# Side-chain swaps in a minibinder against a DUF35 domain-containing protein

The starting design is a 79-residue minibinder that meets its target, a DUF35 domain-containing protein from Alphaproteobacteria, with a strand and a helix.

Target sequence: MAESSAAMREFAGRIRRGGFDLQRCAECGALLWPPRDACASCWSERLLWAPVSAAGTAIAATALHAPLDAFFRAHAPWRIGSVRLDEGPVVYAHFSRDVVEGGAVRMEARIDFAGRAVLIALAPDGGRLEDDGDLADLISQGGGNNERS

Starting binder: GKREIRLDPIELSVRINGKFVEVRMEPIYASDEREFRREFRKALEKIRARLAALGFSEEEIEQILDLFRYVTSYFFPFN

Modelled complex:
């Protein structure tokens, strides 16, 4: 249940190398989310990783009040939501403070403090991800750097 | 340890299509994954019924239910 698929591990590896890549089916061209072993539209296994546009629209914007582990409890309520990427799929993401439902977003893919591959939605004309203190803490790494927690 | 599966209550404040709602899913306790999935589906159907009574559309309801599914799988990856 908690184990990542091989496709999800590949996604995380691409994030660590600085990519925002999703799988595209070589047979039908569909862009896929979440990472998977076969195309949901035509069942081809010819899935190719390709850089994709990070532009999208926020569908639902939420605040999670409970339950929360120690990190999220210290930052509650925590902002999350759903985004329809311009290129098709709906994805789930952490939201910056400036993202509103129905508004345009730009996406970043990052590795959080617990090693998880996560998506982050930012306002297109907003500041950098690191300018949102909650998000900066989410992706921060310890060990002598600017550690927040 | 027991092999008990526990999901603490989930509380979301949701903004969608200019509407706002606060939704709480009550805690779920289960002895195995099959029981947990059954109880989770029941909890989602209770939320569906409440949202329908509040006048949310089918599409809006599915979006809100998907957020509960996401929170369960992302924040509490025990199923």
């Amino acid at each position: 249940m908690a184990e990542s698929s091989a496709a999800m591990r590949e996604f995380a590896g691409r994030i660590r190398r600085g990519g925002f890549d999703l799988q595209r089916c070589a047979e039908c061209g569909a862009l896929l989310w979440p990472p998977r072993d076969a195309c949901a539209s035509c069942w081809s296994e010819r899935l190719l990783w390709a850089p994709v546009s990070a532009a999208g629209t926020a569908i639902a914007a939420t605040a999670l009040h409970a339950p929360l582990d120690a990190f999220f409890r210290a930052h509650a309520p925590w902002r999350i939501g759903s985004v329809r990427l311009d290129e098709g799929p709906v994805v789930y993401a952490h939201f910056s403070r400036d993202v509103v439902e129905g508004g345009a977003v730009r996406m970043e893919a990052r590795i959080d403090f617990a090693g998880r591959a996560v998506l982050i939605a930012l306002a297109p004309d907003g500041g950098r991800l690191e300018d949102d203190g909650d998000l900066a803490d989410l992706i921060s790494q310890g060990g002598g750097n600017n550690e927040r927690s | 340890g027991k092999r008990e599966i526990r999901l603490d209550p989930i509380e979301l404040s949701v903004r969608i299509n200019g509407k706002f709602v606060e939704v709480r899913m009550e805690p779920i306790y289960a002895s195995d994954e099959r029981e947990f999935r059954r109880e989770f589906r029941k909890a989602l159907e209770k939320i569906r019924a409440r949202l329908a009574a509040l006048g949310f559309s089918e599409e809006e309801i599915e979006q809100i239910l998907d957020l509960f599914r996401y929170v369960t799988s992302y924040f509490f990856p025990f199923n």

All structures and binding effects described here are computed predictions, not laboratory measurements.

The binder's second strand pairs with the target, the backbones of binder E11, S13 and R15 hydrogen bonding to those of target H65, A63 and A61. Between them, binder L12, V14 and I16 rest against target L64, T62 and A60.

The binder's second helix lies across the target's strands. Binder L67 and Y70 share target Y92, while binder V71 and F75 meet target L64. Binder Q63 hydrogen bonds to target S82, and binder Y74 to target H94 and D112.

Each trial swaps binder residues in the reference, the best design so far, which is initially this one.

## Trial 1

The swaps are D to N at position 32, L to F at position 67, Y to Q at position 70 and F to L at position 76, and the predicted effect on binding is unfavorable. Binder F67 reaches further than leucine, adding target A60 and I80, but Q70 keeps only target Y92. Neither N32 nor L76 holds a steady contact. Losing the ring at 70 may outweigh the extra reach at 67. The reference stands.

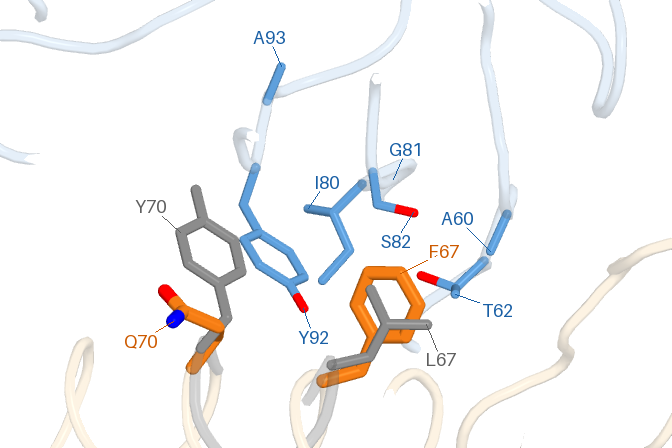
L to F at 67 and Y to Q at 70 near target T62, I80 and Y92, with old side chains gray, new ones orange and target residues blue. These views use one predicted model apiece and draw its polar contacts as dashes; the discussion ignores those that don't recur across predictions.

## Trial 2

Here is what R to E at position 15 and F to Y at position 75 do: they sharply lower predicted affinity. In the reference, binder R15 pairs with target A61 and F75 sits against target L64 and F72. The variant cannot be placed reliably, so contacts cannot show whether the charge reversal or the added hydroxyl is responsible. Both are dropped.

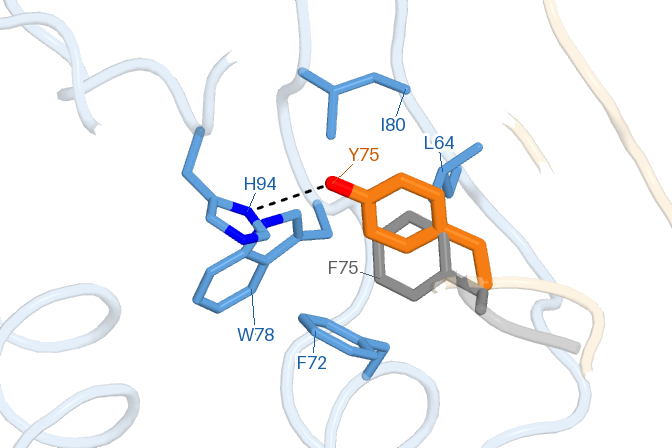
F to Y at 75 near target L64, F72 and W78.

## Trial 3

With N to Y at position 17, L to S at position 67, Y to T at position 70 and N to Y at position 79, the modelled binder appears to bind less tightly. Binder S67 hydrogen bonds to target T62 but gives up leucine's nonpolar contacts, and T70 only grazes target Y92. Binder Y17 gains target I59, while Y79 finds no partner. Shrinking two helix side chains probably leaves this surface poorly covered. Nothing carries forward.

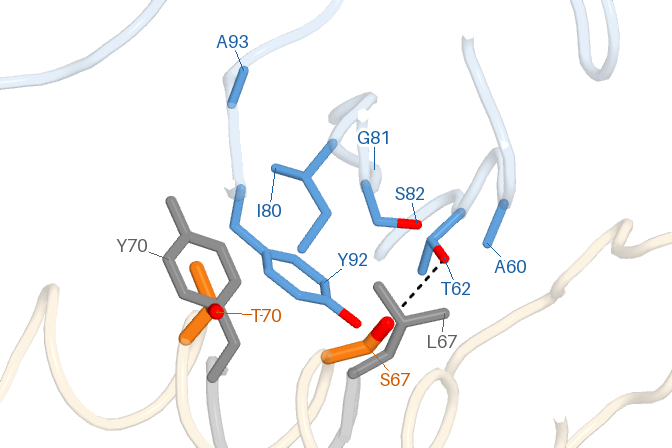
L to S at 67 and Y to T at 70 near target T62, I80 and Y92.

## Trial 4

It would seem that Y to W at position 70 and S to A at position 73 leave predicted affinity higher. Binder W70 keeps target I80 and Y92 and adds A93, suggesting that the broader indole ring covers this patch better. Position 73 has no steady contact before or after, though alanine may stabilize the helix, so the credit cannot be divided. This becomes the reference.

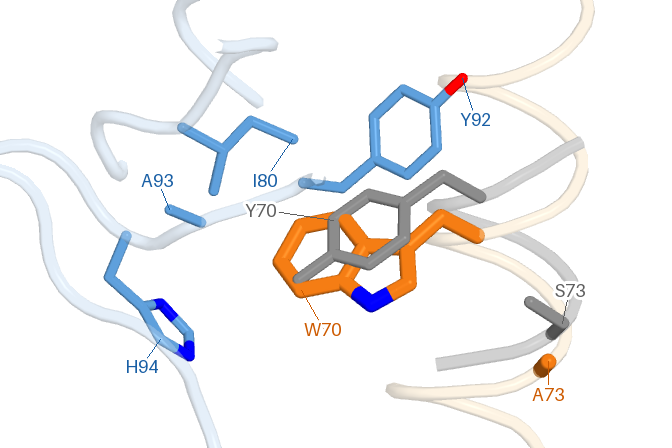
Y to W at 70 and S to A at 73 near target I80, Y92 and A93.

## Trial 5

The mutant with L to I at position 12 and L to Y at position 67 is predicted to be strongly affinity-reducing. Binder L12 lay against target T62 and L64, whereas I12 merely brushes target A60. Binder Y67 keeps target G81 and Y92 and adds S82, but binder Q63 loses its hydrogen bond to that serine. Altered branching at 12 or bulk at 67 may unsettle the fit. The reference stays.

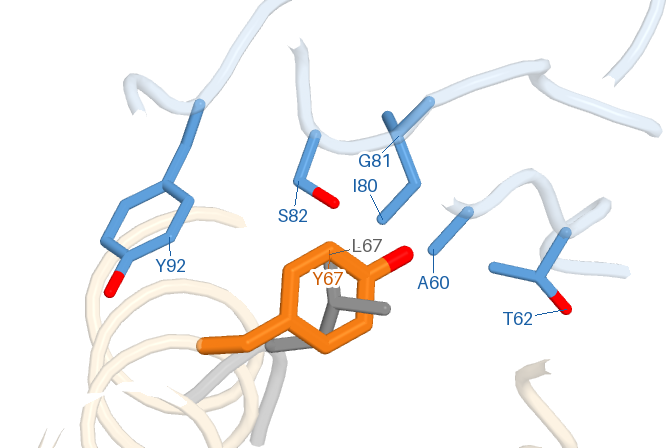
L to Y at 67 near target G81, S82 and Y92.

## Trial 6

Swapping Q to R at position 63 and F to L at position 76 likely leaves predicted complex formation unaffected. Binder R63 still touches target I59, but loses the hydrogen bond to target S82 and brings positive charge near target R84. Binder L76 lets go of target P67. These apparent costs hardly register, which the contacts do not explain. Neither swap is kept.

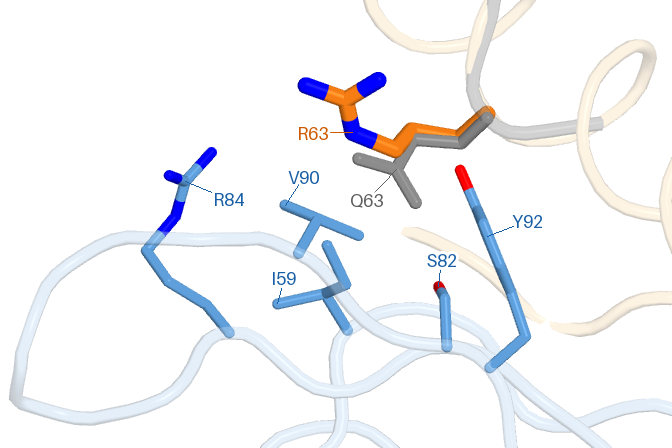
Q to R at 63 near target I59, S82 and R84.

## Trial 7

For I to L at position 10 and I to V at position 16, the computed call on binding is strongly unfavorable. Position 10 remains at the fringe of the interface. Binder V16, one carbon shorter, keeps target A60 but loses I59, and binder Q63 parts from target I59 and S82. Isoleucine's length may help secure this end of the site. The reference is unchanged.

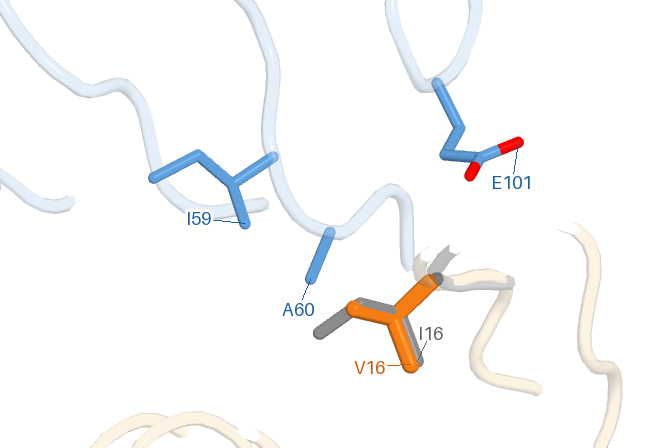
I to V at 16 near target I59 and A60.

## Trial 8

Swapping E to M at position 59 and F to Q at position 75 keeps predicted affinity about the same. Position 59 stays clear of the target. Binder Q75 trades target L64 and F72 for L68, which binder I10 and V71 now also touch. These new contacts may compensate for the missing ring. The swaps are set aside.

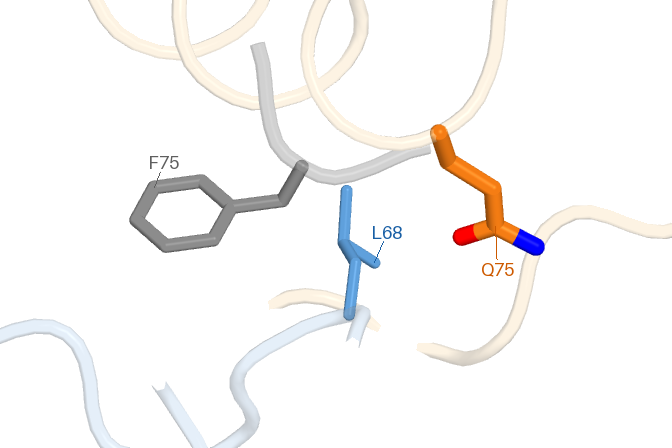
F to Q at 75 beside target L68, with the old binder laid onto the new pose.

## Trial 9

With E to L at position 11, L to E at position 12, L to S at position 67 and W to F at position 70, the binder is expected to bind far less tightly. No dependable pose emerges, so any reason is tentative. The swaps put a charge where binder L12 met target T62 and L64, and shrink both side chains covering target Y92. None is kept.

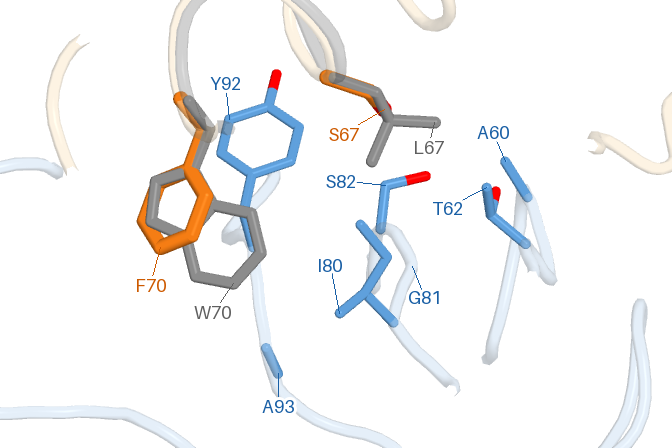
W to F at 70 and L to S at 67 near target I80 and Y92, with the variant laid onto the earlier design's pose.

## Trial 10

Swapping D to P at position 8 and Q to E at position 63 seems to leave computed affinity higher. Binder P8 settles against target L68 and may stiffen its own loop. Binder E63 keeps target I59 but loses the hydrogen bond to S82. Its charge could suit nearby target R84, although no salt bridge is seen. Binder F75 also gains target W78, I80 and H94. Either swap could be responsible, and both enter the reference.

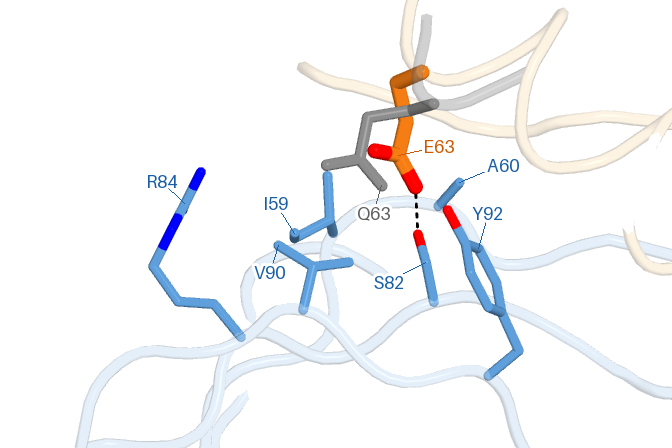
Q to E at 63 near target I59, S82 and R84.

## Trial 11

The mutant with E to K at position 63 and V to A at position 71 is classed by the prediction as strongly affinity-reducing. Binder K63 keeps target I59 but places positive charge near target R84. Binder A71 loses valine's contact with target L64. Arginine at 63 was tolerated earlier, so repulsion alone is a doubtful explanation, and losing the acid or opening a gap at 71 may matter. The reference holds.

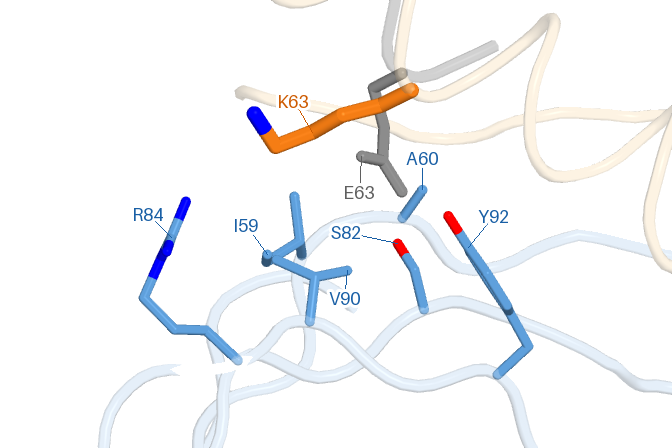
E to K at 63 near target I59 and R84.

## Trial 12

Swapping E to T at position 11 and N to W at position 79 is predicted to leave complex formation largely unaffected. Binder T11 preserves the backbone hydrogen bond to target H65 and rests against that residue, while W79 finds no steady partner. Strand pairing uses main-chain atoms, which probably explains the tolerance at 11. Neither swap carries forward.

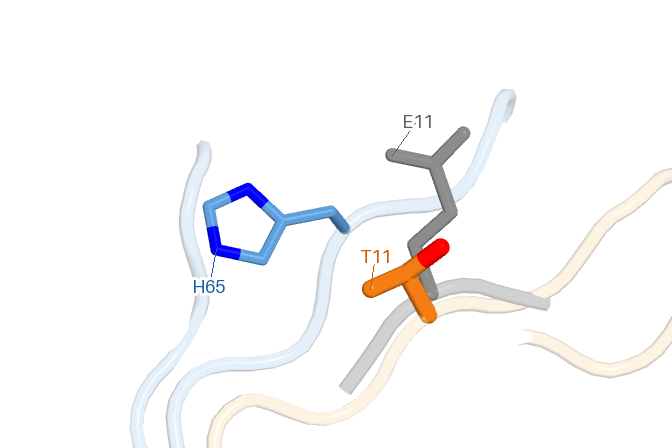
E to T at 11 beside target H65.

## Trial 13

For E to H at position 11, S to D at position 13, D to M at position 66 and Y to T at position 74, the predicted effect on binding is neutral. Binder H11 and D13 maintain the strand pairing, D13 still hydrogen bonds to target H65, and position 66 remains marginal. Binder T74 loses all of tyrosine's contacts, including hydrogen bonds to target H94, D112 and R116. That network may contribute little, unless the other swaps compensate. The reference remains.

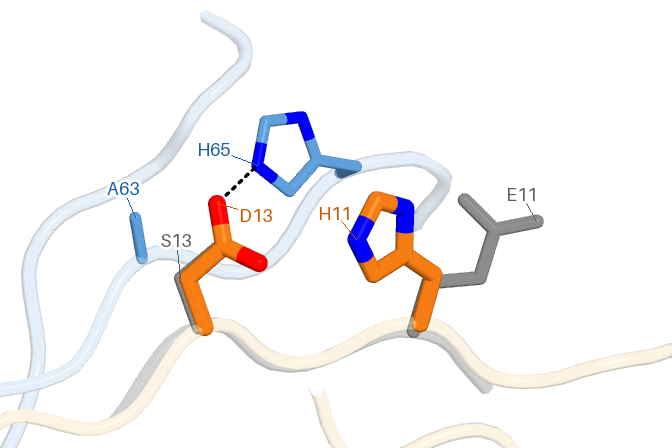
S to D at 13 and E to H at 11 near target A63 and H65.

## Trial 14

Swapping L to F at position 12, E to D at position 59, D to E at position 66 and F to N at position 75 greatly lowers predicted affinity. Binder F12 keeps target L64 and adds T62, while positions 59 and 66 stay peripheral. Binder N75 only skims the target where phenylalanine nestled among L64, F72, W78, I80 and H94. That loss may hurt, but glutamine was tolerated here earlier, so bulk at 12 is also suspect. All are dropped.

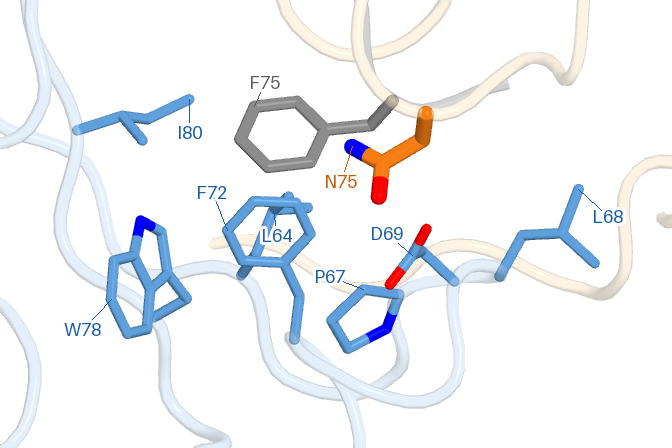
F to N at 75 near target L64, F72, W78 and I80.

## Trial 15

With P to V at position 8 and V to L at position 14, the modelled binder appears to bind much less tightly. Binder V8 meets target A66 instead of L68, and L14 meets target A60 instead of T62. Binder E11 and S13 lose their backbone bonds to target H65 and A63, and E11 bonds to target T62 instead. The strand seems to have slipped, which a new salt bridge between binder E63 and target R84 does not offset. The reference stands.

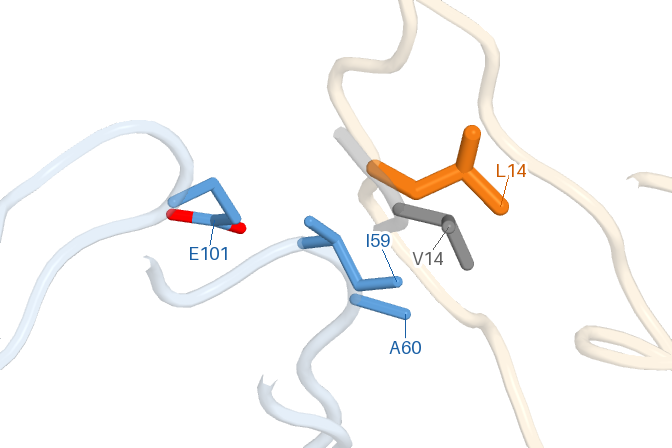
V to L at 14 near target I59, A60 and E101, with the old binder laid onto the new pose.

## Trial 16

It would seem that I to Y at position 16 and V to M at position 71 leave predicted affinity lower. Binder Y16 keeps target I59 and A60, and M71 adds target I80 to L64. However, binder E63 loses target I59 and binder F75 loses target H94. The larger side chains may displace their neighbors. Neither is kept.

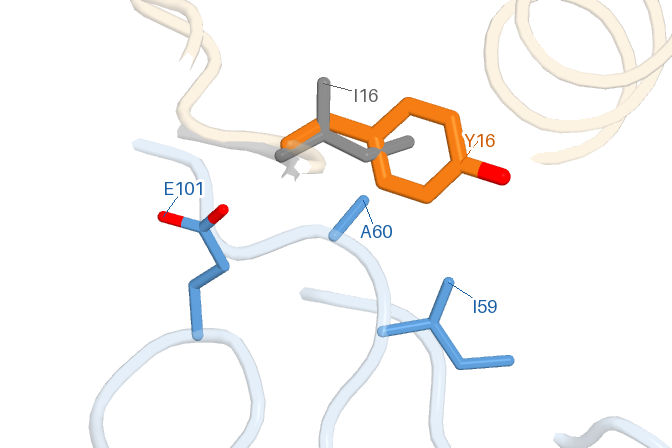
I to Y at 16 near target I59 and A60.

## Trial 17

The mutant with V to I at position 14, E to D at position 35, D to N at position 66 and P to N at position 77 is predicted to be affinity-enhancing. Binder I14 lightly touches target A60, A61 and T62, where valine sat against T62. Binder N66 remains at the edge of target Y92, and positions 35 and 77 have no steady contacts. Isoleucine preserves valine's strand-friendly branching, but the contacts do not explain the gain. This becomes the reference.

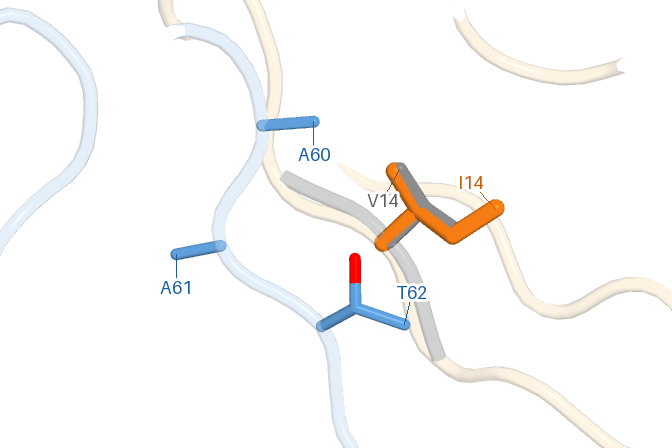
V to I at 14 near target A60, A61 and T62.

## Trial 18

Swapping N to Y at position 17 and W to L at position 70 likely disfavors complex formation in the prediction. Binder Y17 makes firmer contact with target I59, but L70 retains only target Y92, giving up I80 and A93. As before, a smaller side chain at 70 probably leaves this patch uncovered. The reference stays.

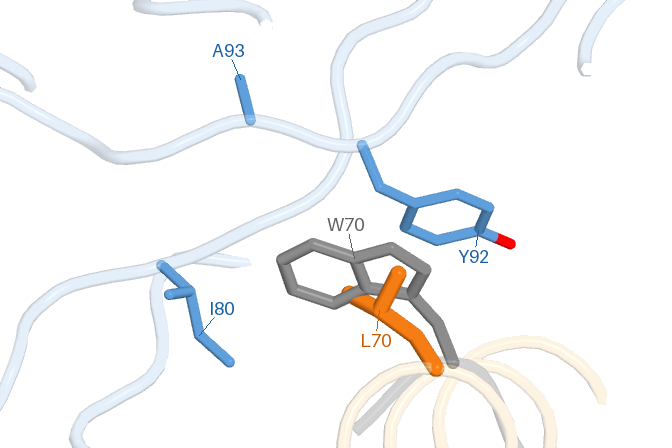
W to L at 70 near target I80, Y92 and A93.

## What this target wants from a binder

The best design comes from trial 17 and combines the swaps of trials 4, 10 and 17. It is predicted to bind far better than the start, with a confidently modelled interface.

Final binder: GKREIRLPPIELSIRINGKFVEVRMEPIYASDERDFRREFRKALEKIRARLAALGFSEEEIEEILNLFRWVTAYFFNFN

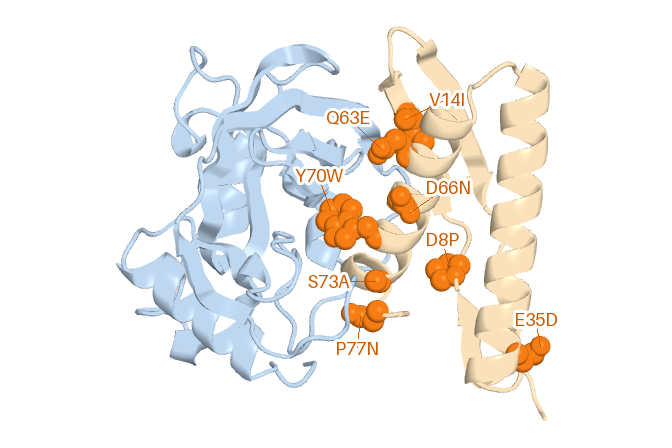
The final complex, with the target pale blue, the binder pale orange and side chains that differ from the start as orange spheres.

Because swaps always came in groups, single-position preferences are inferences. The predictions favor a binder strand paired through positions 11, 13 and 15 with target H65, A63 and A61. Side chains can vary at 11 and 13, but the intervening positions prefer particular nonpolar shapes: leucine at 12, isoleucine or valine at 14, and isoleucine at 16.

On the binder helix, the predictions favor tryptophan at 70 over target I80, Y92 and A93, leucine at 67 against target G81 and Y92, and valine at 71 against target L64. Glutamate seems to suit 63, near target R84. Binder Y74 and F75 make extensive contacts, although each was replaced once with little predicted cost.

The modelled results argue against shifting the strand pairing, shrinking position 70, or changing the size or shape of the side chains at 12, 16, 67 and 71, even when a replacement touches more of the target.